Substitutions in a minibinder against an SRPBCC family protein

Our starting design was a 90-residue minibinder, modelled with its first strand and fourth helix resting against an SRPBCC family protein from a Chloroflexota bacterium. Nothing here was measured; every structure and every effect is a prediction.

The target: MHIVHVATVTDTFRSAPDRIYRVLKGVAEGHGGELEWAEVIDRTGDRLLCDFWTEIQLARGHSFRFRTRETVELDPPFQLHYRHRSGPSRGLAETISIGAASSGLARVTYRAFYASPRRPFSLLFAFFAKPVAHLFMRAHYRELRRSVERSR

The starting binder: EVFDLDEDDEFYISIEDLKAMAKIVKSNNYENIDKVVDLLEKLAKRFKNNKFIKFLLSDIKSTKDPRQKKMLIDFLFFLLVASSDSADED

Modelled complex:
């Protein structure tokens, strides 16, 4: 297997780390938001098998929903691990890590890697997927911020 | 419109062809996009009706904003690479 780094996307939130973890855990458990939601297919302890649905707005006013099947390993108190199990994104592995930053702040880091038995495919996947991953994660961070910073 | 990426039509493009198209896109700052789109449409005809790829190609051709067009092309290519990696296992 040839493992290639796809993207790292970090942001800072005015929230306690455990509140961020609970929101992200809730999304994986089917309590998701507007951009992405999940349907839990199976669960064994801290391991979930989920279908994630992501809505993408394309040109001409078309919107499309994409399903990806992923395992989610809940790694409390501050990490979640996602692995894409089938379809074109099979081999993509994602981790969200939550840490304390300065007082009252938390840092959330997304890391994505792609694995293929064929090195040229891993390299090409990472090349094209990196800007897409940054765009999608910036949108997800905006939604996460609304969830954790707008308690008032 | 709902697309199940796991179960919709798959198609294969050789790694050599993918590399050639990526070089065209990268080396010209996406200025030769129409040439790449035309080539992909010819290749897609060989693998029958992939509904999502057809819609994505149409959106790429009609989009005027260069930044948005670039992002759609990046999205298309990651799908092509991933699908070709999966299919090439045969």
């Amino acid at each position: 297997m040839h493992i290639v780094h796809v993207a790292t996307v970090t942001d800072t939130f005015r929230s306690a780390p455990d509140r961020i973890y609970r929101v992200l855990k809730g999304v994986a458990e089917g309590h998701g938001g507007e951009l992405e939601w999940a349907e839990v297919i199976d669960r064994t302890g801290d391991r979930l098998l989920c279908d994630f649905w992501t809505e993408i707005q394309l040109a001409r006013g078309h919107s499309f929903r994409f399903r990806t099947r992923e395992t989610v390993e809940l790694d409390p108190p501050f990490q979640l691990h996602y692995r894409h199990r089938s379809g074109p994104s099979r081999g993509l592995a994602e981790t969200i890590s939550i840490g304390a930053a300065s007082s009252g702040l938390a840092r959330v880091t997304y890391r994505a890697f792609y694995a293929s038995p064929r090195r040229p495919f891993s390299l090409l996947f990472a090349f094209f997927a990196k800007p897409v991953a940054h765009l999608f994660m910036r949108a997800h961070y905006r939604e996460l911020r609304r969830s954790v910073e707008r308690s008032r | 419109e709902v697309f199940d990426l796991d179960e919709d039509d798959e198609f294969y493009i050789s790694i050599e062809d993918l590399k050639a198209m990526a070089k065209i896109v990268k080396s010209n700052n996406y200025e030769n996009i129409d040439k790449v789109v035309d080539l992909l449409e010819k290749l897609a005809k060989r693998f029958k009706n992939n509904k999502f790829i057809k819609f994505l190609l149409s959106d790429i051709k009609s989009t005027k904003d260069p930044r948005q067009k670039k992002m759609l092309i990046d999205f298309l290519f990651f799908l092509l690479v991933a699908s070709s990696d999966s299919a090439d296992e045969d």

The binder's strand paired with the target's backbone at Ser63 and Arg65. Its fourth helix laid Met71, Phe75, Phe77, Phe78 and Val81 along a hydrophobic helical stretch of the target, from Phe121 to Leu135. Further along, binder Asp85 hydrogen-bonded to target Tyr114 and Ser116 and formed a salt bridge with Arg118. Each trial was compared with the best design so far, which I'll call the reference.

Trial 1. For this binder, F77Y was predicted to hinder binding. Phe77, on the fourth helix, had rested against target Phe128, and with tyrosine there the binder could not be placed reliably. The added hydroxyl may have been unwelcome beside a nonpolar surface.

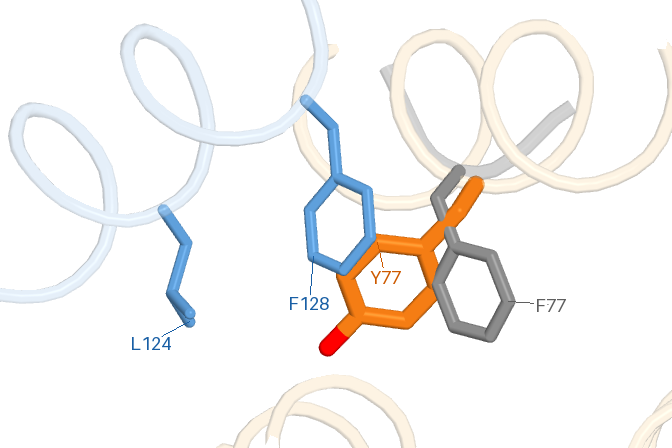
F77Y near target Leu124 and Phe128, with the old side chain gray, the new one orange and the target's residues blue. In every panel, a dashed line is a polar contact in that particular model; the text follows the consensus of the predictions, so the two can differ.

Trial 2. Together, E1I, F3Y and E89Y spared predicted affinity for the target. On the binder's strand, Ile1 and Tyr3 kept the backbone pairing, and Tyr3 still lay against target Phe64. In the tail, Tyr89 traded a salt bridge with target Arg118 for packing on Arg90 and Pro117. Gains and losses may have cancelled, and the reference stayed.

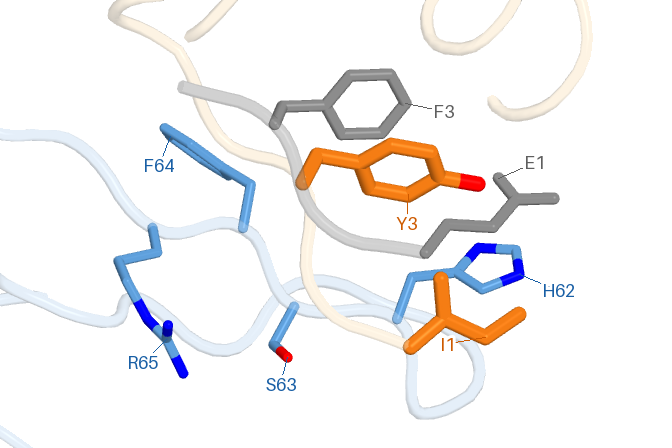
F3Y and E1I beside target His62 to Arg65, with the old binder laid onto the new pose.

Trial 3. With F3K, F75N and S84K in place, the binder was expected to underperform the reference. These binder positions had touched target Phe64, Val132 and Phe121, respectively, and the variant had no dependable pose. Each substitution put a charged or polar group against a hydrophobic partner, a plausible cost that we cannot assign to any one of them.

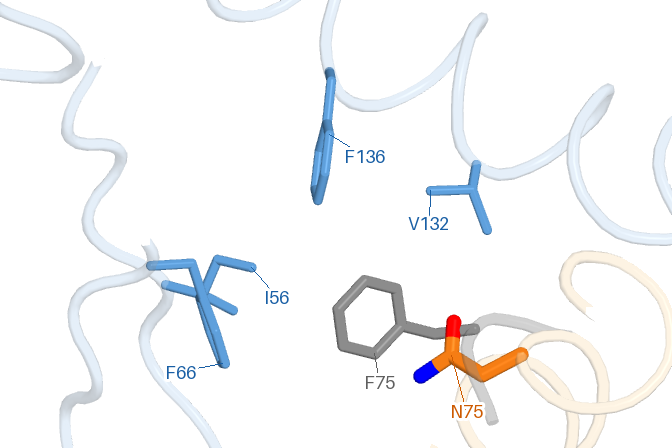
F75N near target Ile56, Phe66, Val132 and Phe136, with the variant laid onto the earlier design's pose.

Trial 4. The F3H variant was predicted to be better able to bind the target. Like phenylalanine, His3 lay on target Phe64 and paired with the Arg65 backbone, but it added hydrogen bonds to His62 and the Ser63 backbone. A flat ring with polar atoms seemed to suit this site. Nearby, binder Asp4 gained a salt bridge to target Arg65, and Glu7 replaced Asp6 as the partner of target Arg67. This became the reference.

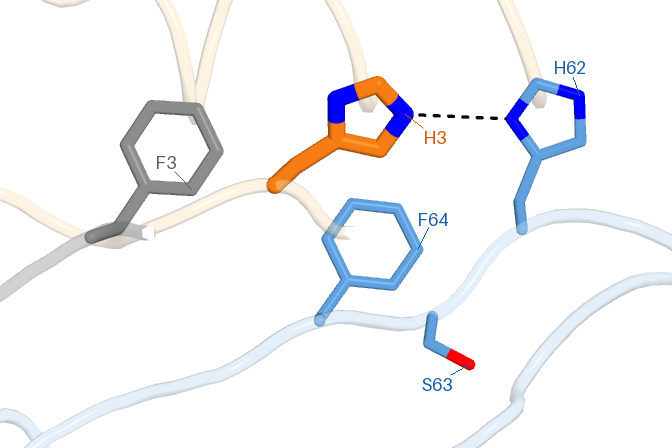
F3H beside target His62, Ser63 and Phe64, with the old binder laid onto the new pose.

Trial 5. Next came L56V, D74W and A82I: a large predicted impairment. Binder Leu56, on the third helix, had touched target Phe64, while Asp74 and Ala82, on the fourth, had met Pro131 and Phe125. No convincing arrangement remained. Shortening one side chain and enlarging the others may have spoiled the fit, even though all the newcomers were hydrophobic.

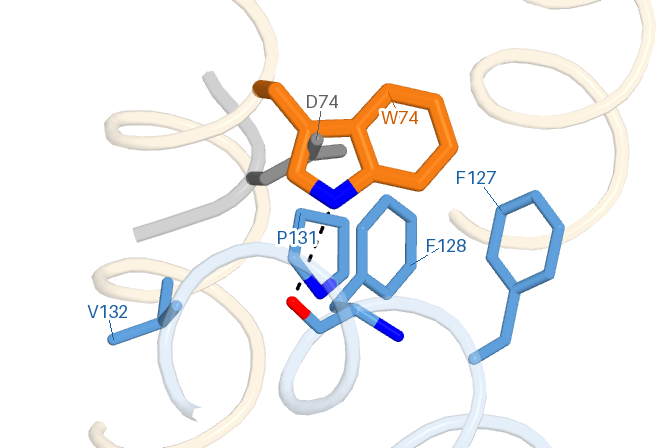
D74W near target Phe127, Phe128, Pro131 and Val132.

Trial 6. For this binder, E89R hindered computed binding. In the reference, the tail's Glu89 formed a salt bridge with target Arg90. Arginine reached the target's backbone at Arg90 and Ala115 and touched Pro117, but it also brought positive charge close to Arg90. Repulsion probably outweighed the new contacts, and binder Leu56 lost touch with target Phe64 as well.

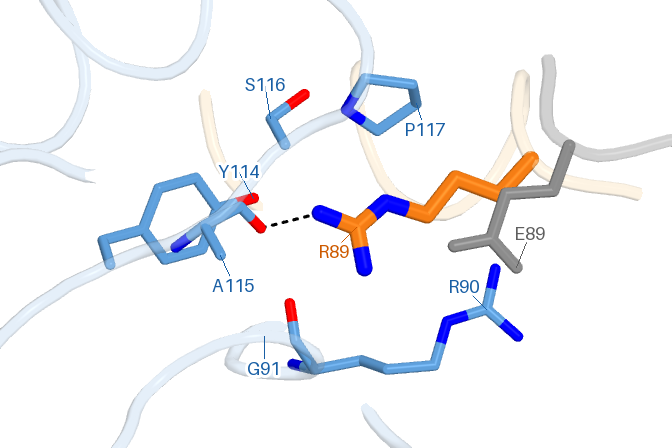
E89R near target Arg90, Gly91 and Tyr114 to Pro117.

Trial 7. The V2T, D4E and F78M substitutions boosted predicted affinity for the target. On the binder's strand, Thr2 added a hydrogen bond to target Glu55, and Glu4 preserved the salt bridge to Arg65. On the fourth helix, Met78 kept target Phe125 and Ala129, left Ser89 and Phe128, and reached Val132. The new hydroxyl or the more flexible side chain could have helped, but we cannot separate them. All were carried into the new reference.

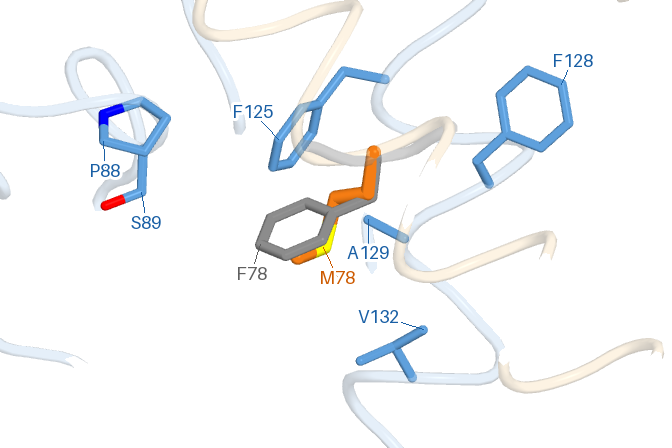
F78M among target Pro88, Ser89, Phe125, Phe128, Ala129 and Val132.

Trial 8. With L5V, F77L and M78E in place, the binder was predicted to fall far short of the reference. Binder Leu5 had rested on target Phe66 and Pro88, and Phe77 on Phe128; now the pose was uncertain. My first suspect is Glu78, which put a charge where methionine had met target Phe125, Ala129 and Val132, though the smaller side chains at 5 and 77 may have contributed.

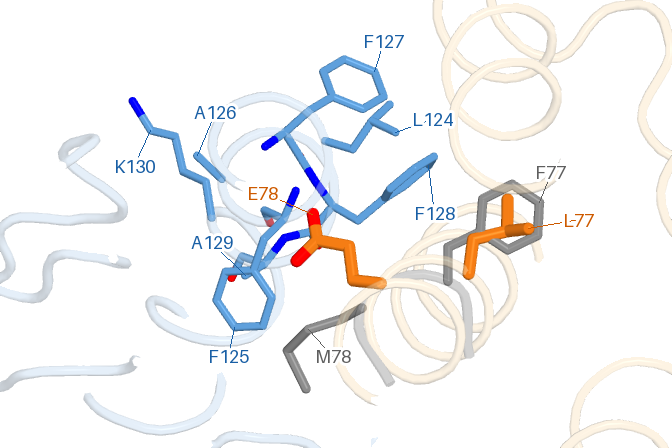
M78E and F77L beside target Leu124 to Lys130, with the variant laid onto the earlier design's pose.

Trial 9. The L5Q variant was expected to be just as able to bind the target. In the loop after the binder's strand, glutamine kept leucine's backbone bond to target Arg65 and its packing on Phe66 and Pro88. Apparently this site could accommodate a polar tip. The reference kept leucine.

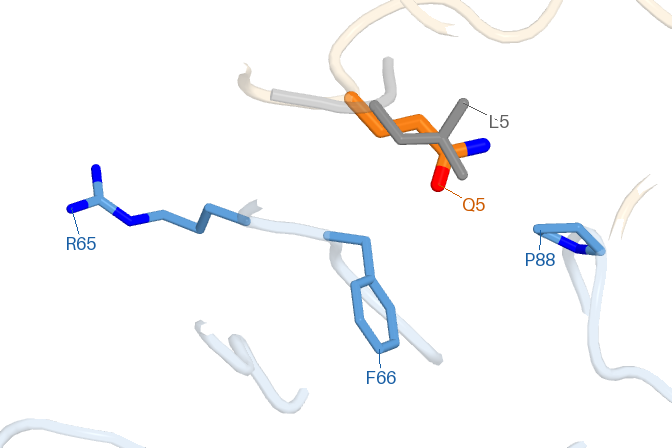
L5Q beside target Arg65, Phe66 and Pro88.

Trial 10. Then came A22M, F77V and D85L: a large impairment in the prediction. On the binder's first helix, Met22 only grazed target Leu124, as alanine had, and Val77 still touched Phe128. Leu85 lay against target Tyr114, Ser116 and Phe121, but could not reproduce aspartate's hydrogen bonds or its salt bridge with Arg118. Losing that polar network is the likeliest explanation, although D85L was not tested alone.

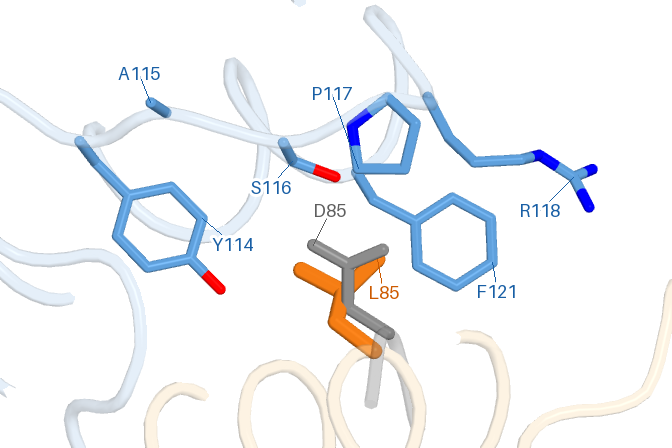
D85L beside target Tyr114 to Arg118 and Phe121.

Trial 11. For this binder, Q68R, F75L and F77M, all on the fourth helix, were binding-neutral by prediction. Arg68 bonded to the target's backbone at Gln57, whereas glutamine had bonded at Arg60. Leu75 kept target Val132 and gained Ile56, but gave up Leu58, Phe64 and Phe66, while Met77 stayed on Phe128. Preserving hydrophobic character at 75 and 77 may have been enough. None was adopted from this trial.

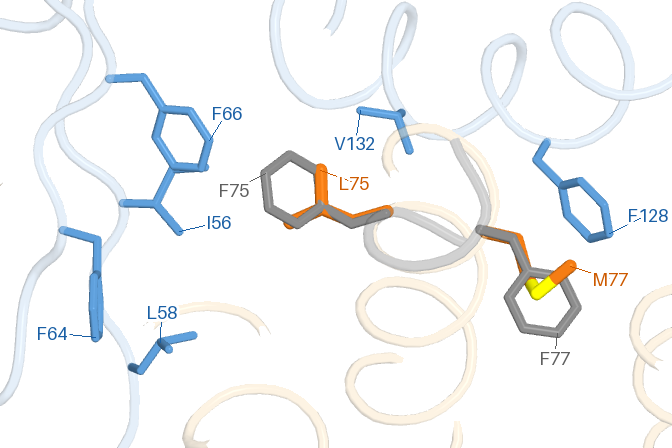
F75L and F77M near target Ile56, Leu58, Phe64, Phe66, Phe128 and Val132.

Trial 12. The L56F substitution compromised predicted affinity for the target. The new ring on the third helix touched target Phe64, just as leucine had, but binder Gln68 lost its hold on target Ala59 and Arg60. The extra bulk may have shifted neighbouring contacts, though the local packing alone did not explain the result.

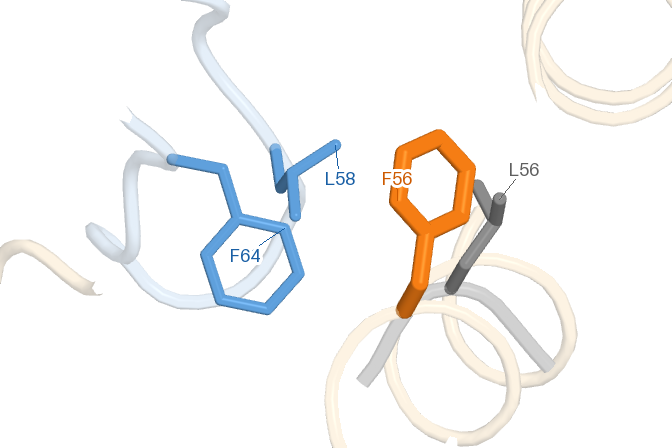
L56F beside target Leu58 and Phe64.

Trial 13. With V25M, F77M and L79I in place, the binder was predicted to outperform the reference. Each kept its target partners: Phe127 and Phe128 for Met25 on the first helix, Phe128 for Met77, and Pro88 for Ile79. Elsewhere on the first helix, Ile15 gained target Pro120 and Leu124, and Ala22 gained Phe127. That helix seemed to settle more fully against the target, with the credit belonging to the set. This became the reference.

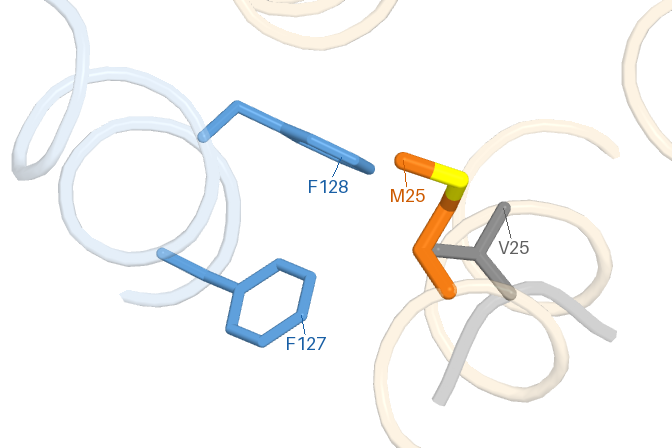
V25M beside target Phe127 and Phe128.

Trial 14. The D88L variant was modelled as binding the target about equally well. In the binder's tail, Asp88 had made a salt bridge and a backbone hydrogen bond with target Arg118. Leucine gave those up but lay against Arg118 and Phe121, perhaps an even exchange of polar contact for hydrophobic contact. The reference kept aspartate.

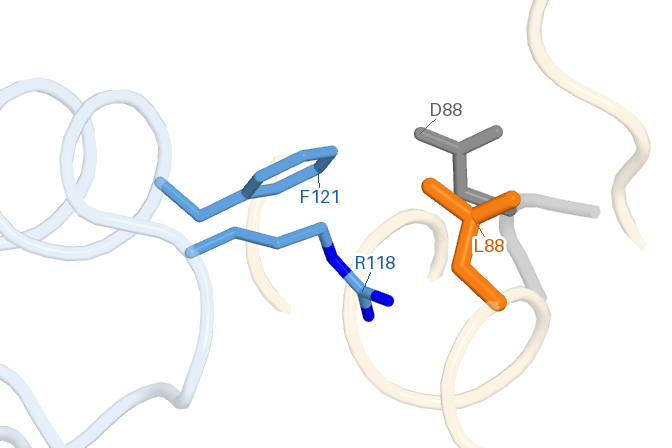
D88L beside target Arg118 and Phe121.

Trial 15. Back in the loop after the strand came L5Y: a probable wash for predicted binding. Tyrosine retained the backbone bond to target Arg65 and the packing on Phe66 and Pro88, and also reached Gly87. As with glutamine, keeping the existing contacts seemed sufficient, and leucine stayed.

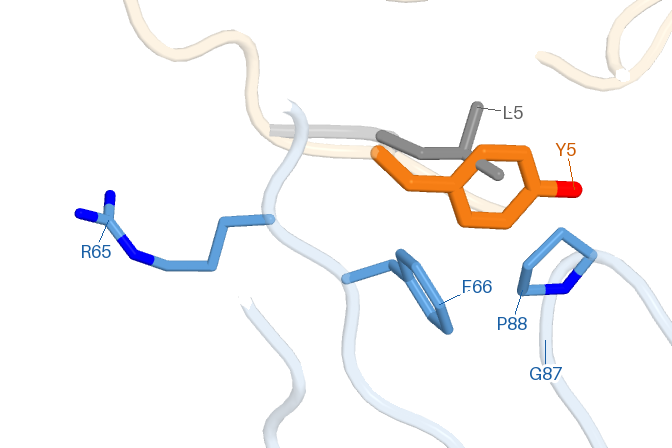
L5Y near target Arg65, Phe66, Gly87 and Pro88.

Trial 16. For this binder, E7A made little difference to expected binding. Alanine removed the loop's salt bridge with target Arg67 and only brushed Arg67, Ser86 and Gly87. Such charge pairs often contribute little when water can compete for them, which may have applied here. The reference was unchanged.

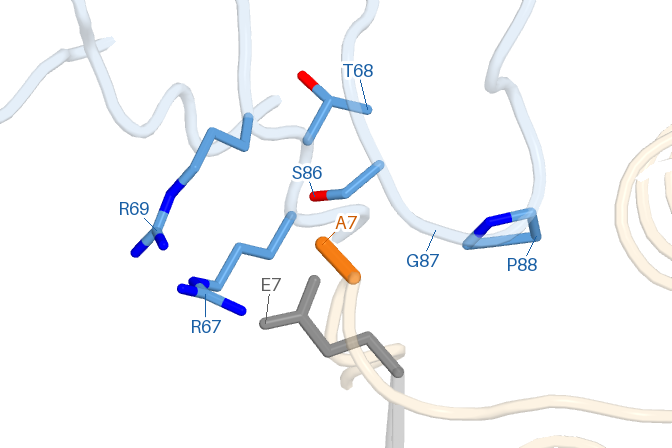
E7A near target Arg67 to Arg69 and Ser86 to Pro88.

Trial 17. Together, L18H, F52V and D59V compromised computed affinity for the target. Binder Leu18 had only skimmed target Phe121 and Leu124; histidine touched Pro120, while neighbouring Ile15 lost Pro120 and Phe121. On the third helix, Val52 still met target Phe64, but Val59 lost aspartate's hydrogen bond to His62 and found no lasting partner. Either region could have been responsible.

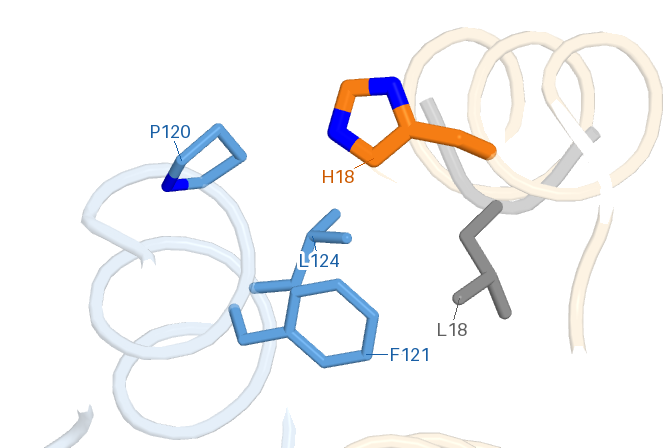
L18H near target Pro120, Phe121 and Leu124.

The best design overall was therefore the one from trial 13, carrying V2T, F3H, D4E, V25M, F77M, F78M and L79I. It had a confidently modelled interface and was predicted to bind far better than the starting design.

Its sequence: ETHELDEDDEFYISIEDLKAMAKIMKSNNYENIDKVVDLLEKLAKRFKNNKFIKFLLSDIKSTKDPRQKKMLIDFLMMILVASSDSADED

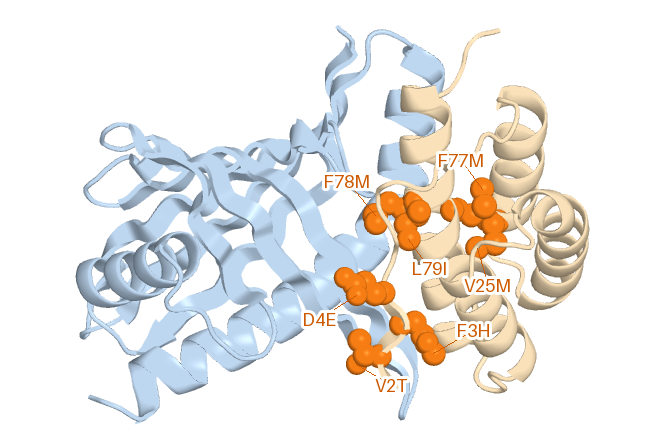
The final complex, with the target pale blue, the binder pale orange and the side chains that differ from the start as orange spheres.

So what did this target want? The predictions favored a binder strand paired with target Ser63 and Arg65, with histidine at binder position 3 over target Phe64. That was the only substitution to improve the prediction on its own. Threonine at position 2 offered a hydrogen bond to target Glu55.

They also favored nonpolar side chains along the target's Phe121 to Leu135 stretch: methionines at binder positions 25, 71, 77 and 78, with Ile15, Phe75 and Val81, and small Ala22 and Ala82. Binder Ile79 covered target Pro88, and Phe52 and Leu56 met target Phe64. For polar partners, they favored keeping binder Asp85 against target Tyr114, Ser116 and Arg118, and perhaps Asp59 against target His62, though both inferences came from combined substitutions. Binder positions 5, 7 and 88 tolerated the individual changes tried.

The predictions argued against tyrosine at binder position 77, phenylalanine at 56, and arginine at 89 beside target Arg90. Less directly, they warned against added bulk at 74 and 82, and against polar or charged side chains at 75 and 78, where the binder met the target's hydrophobic face.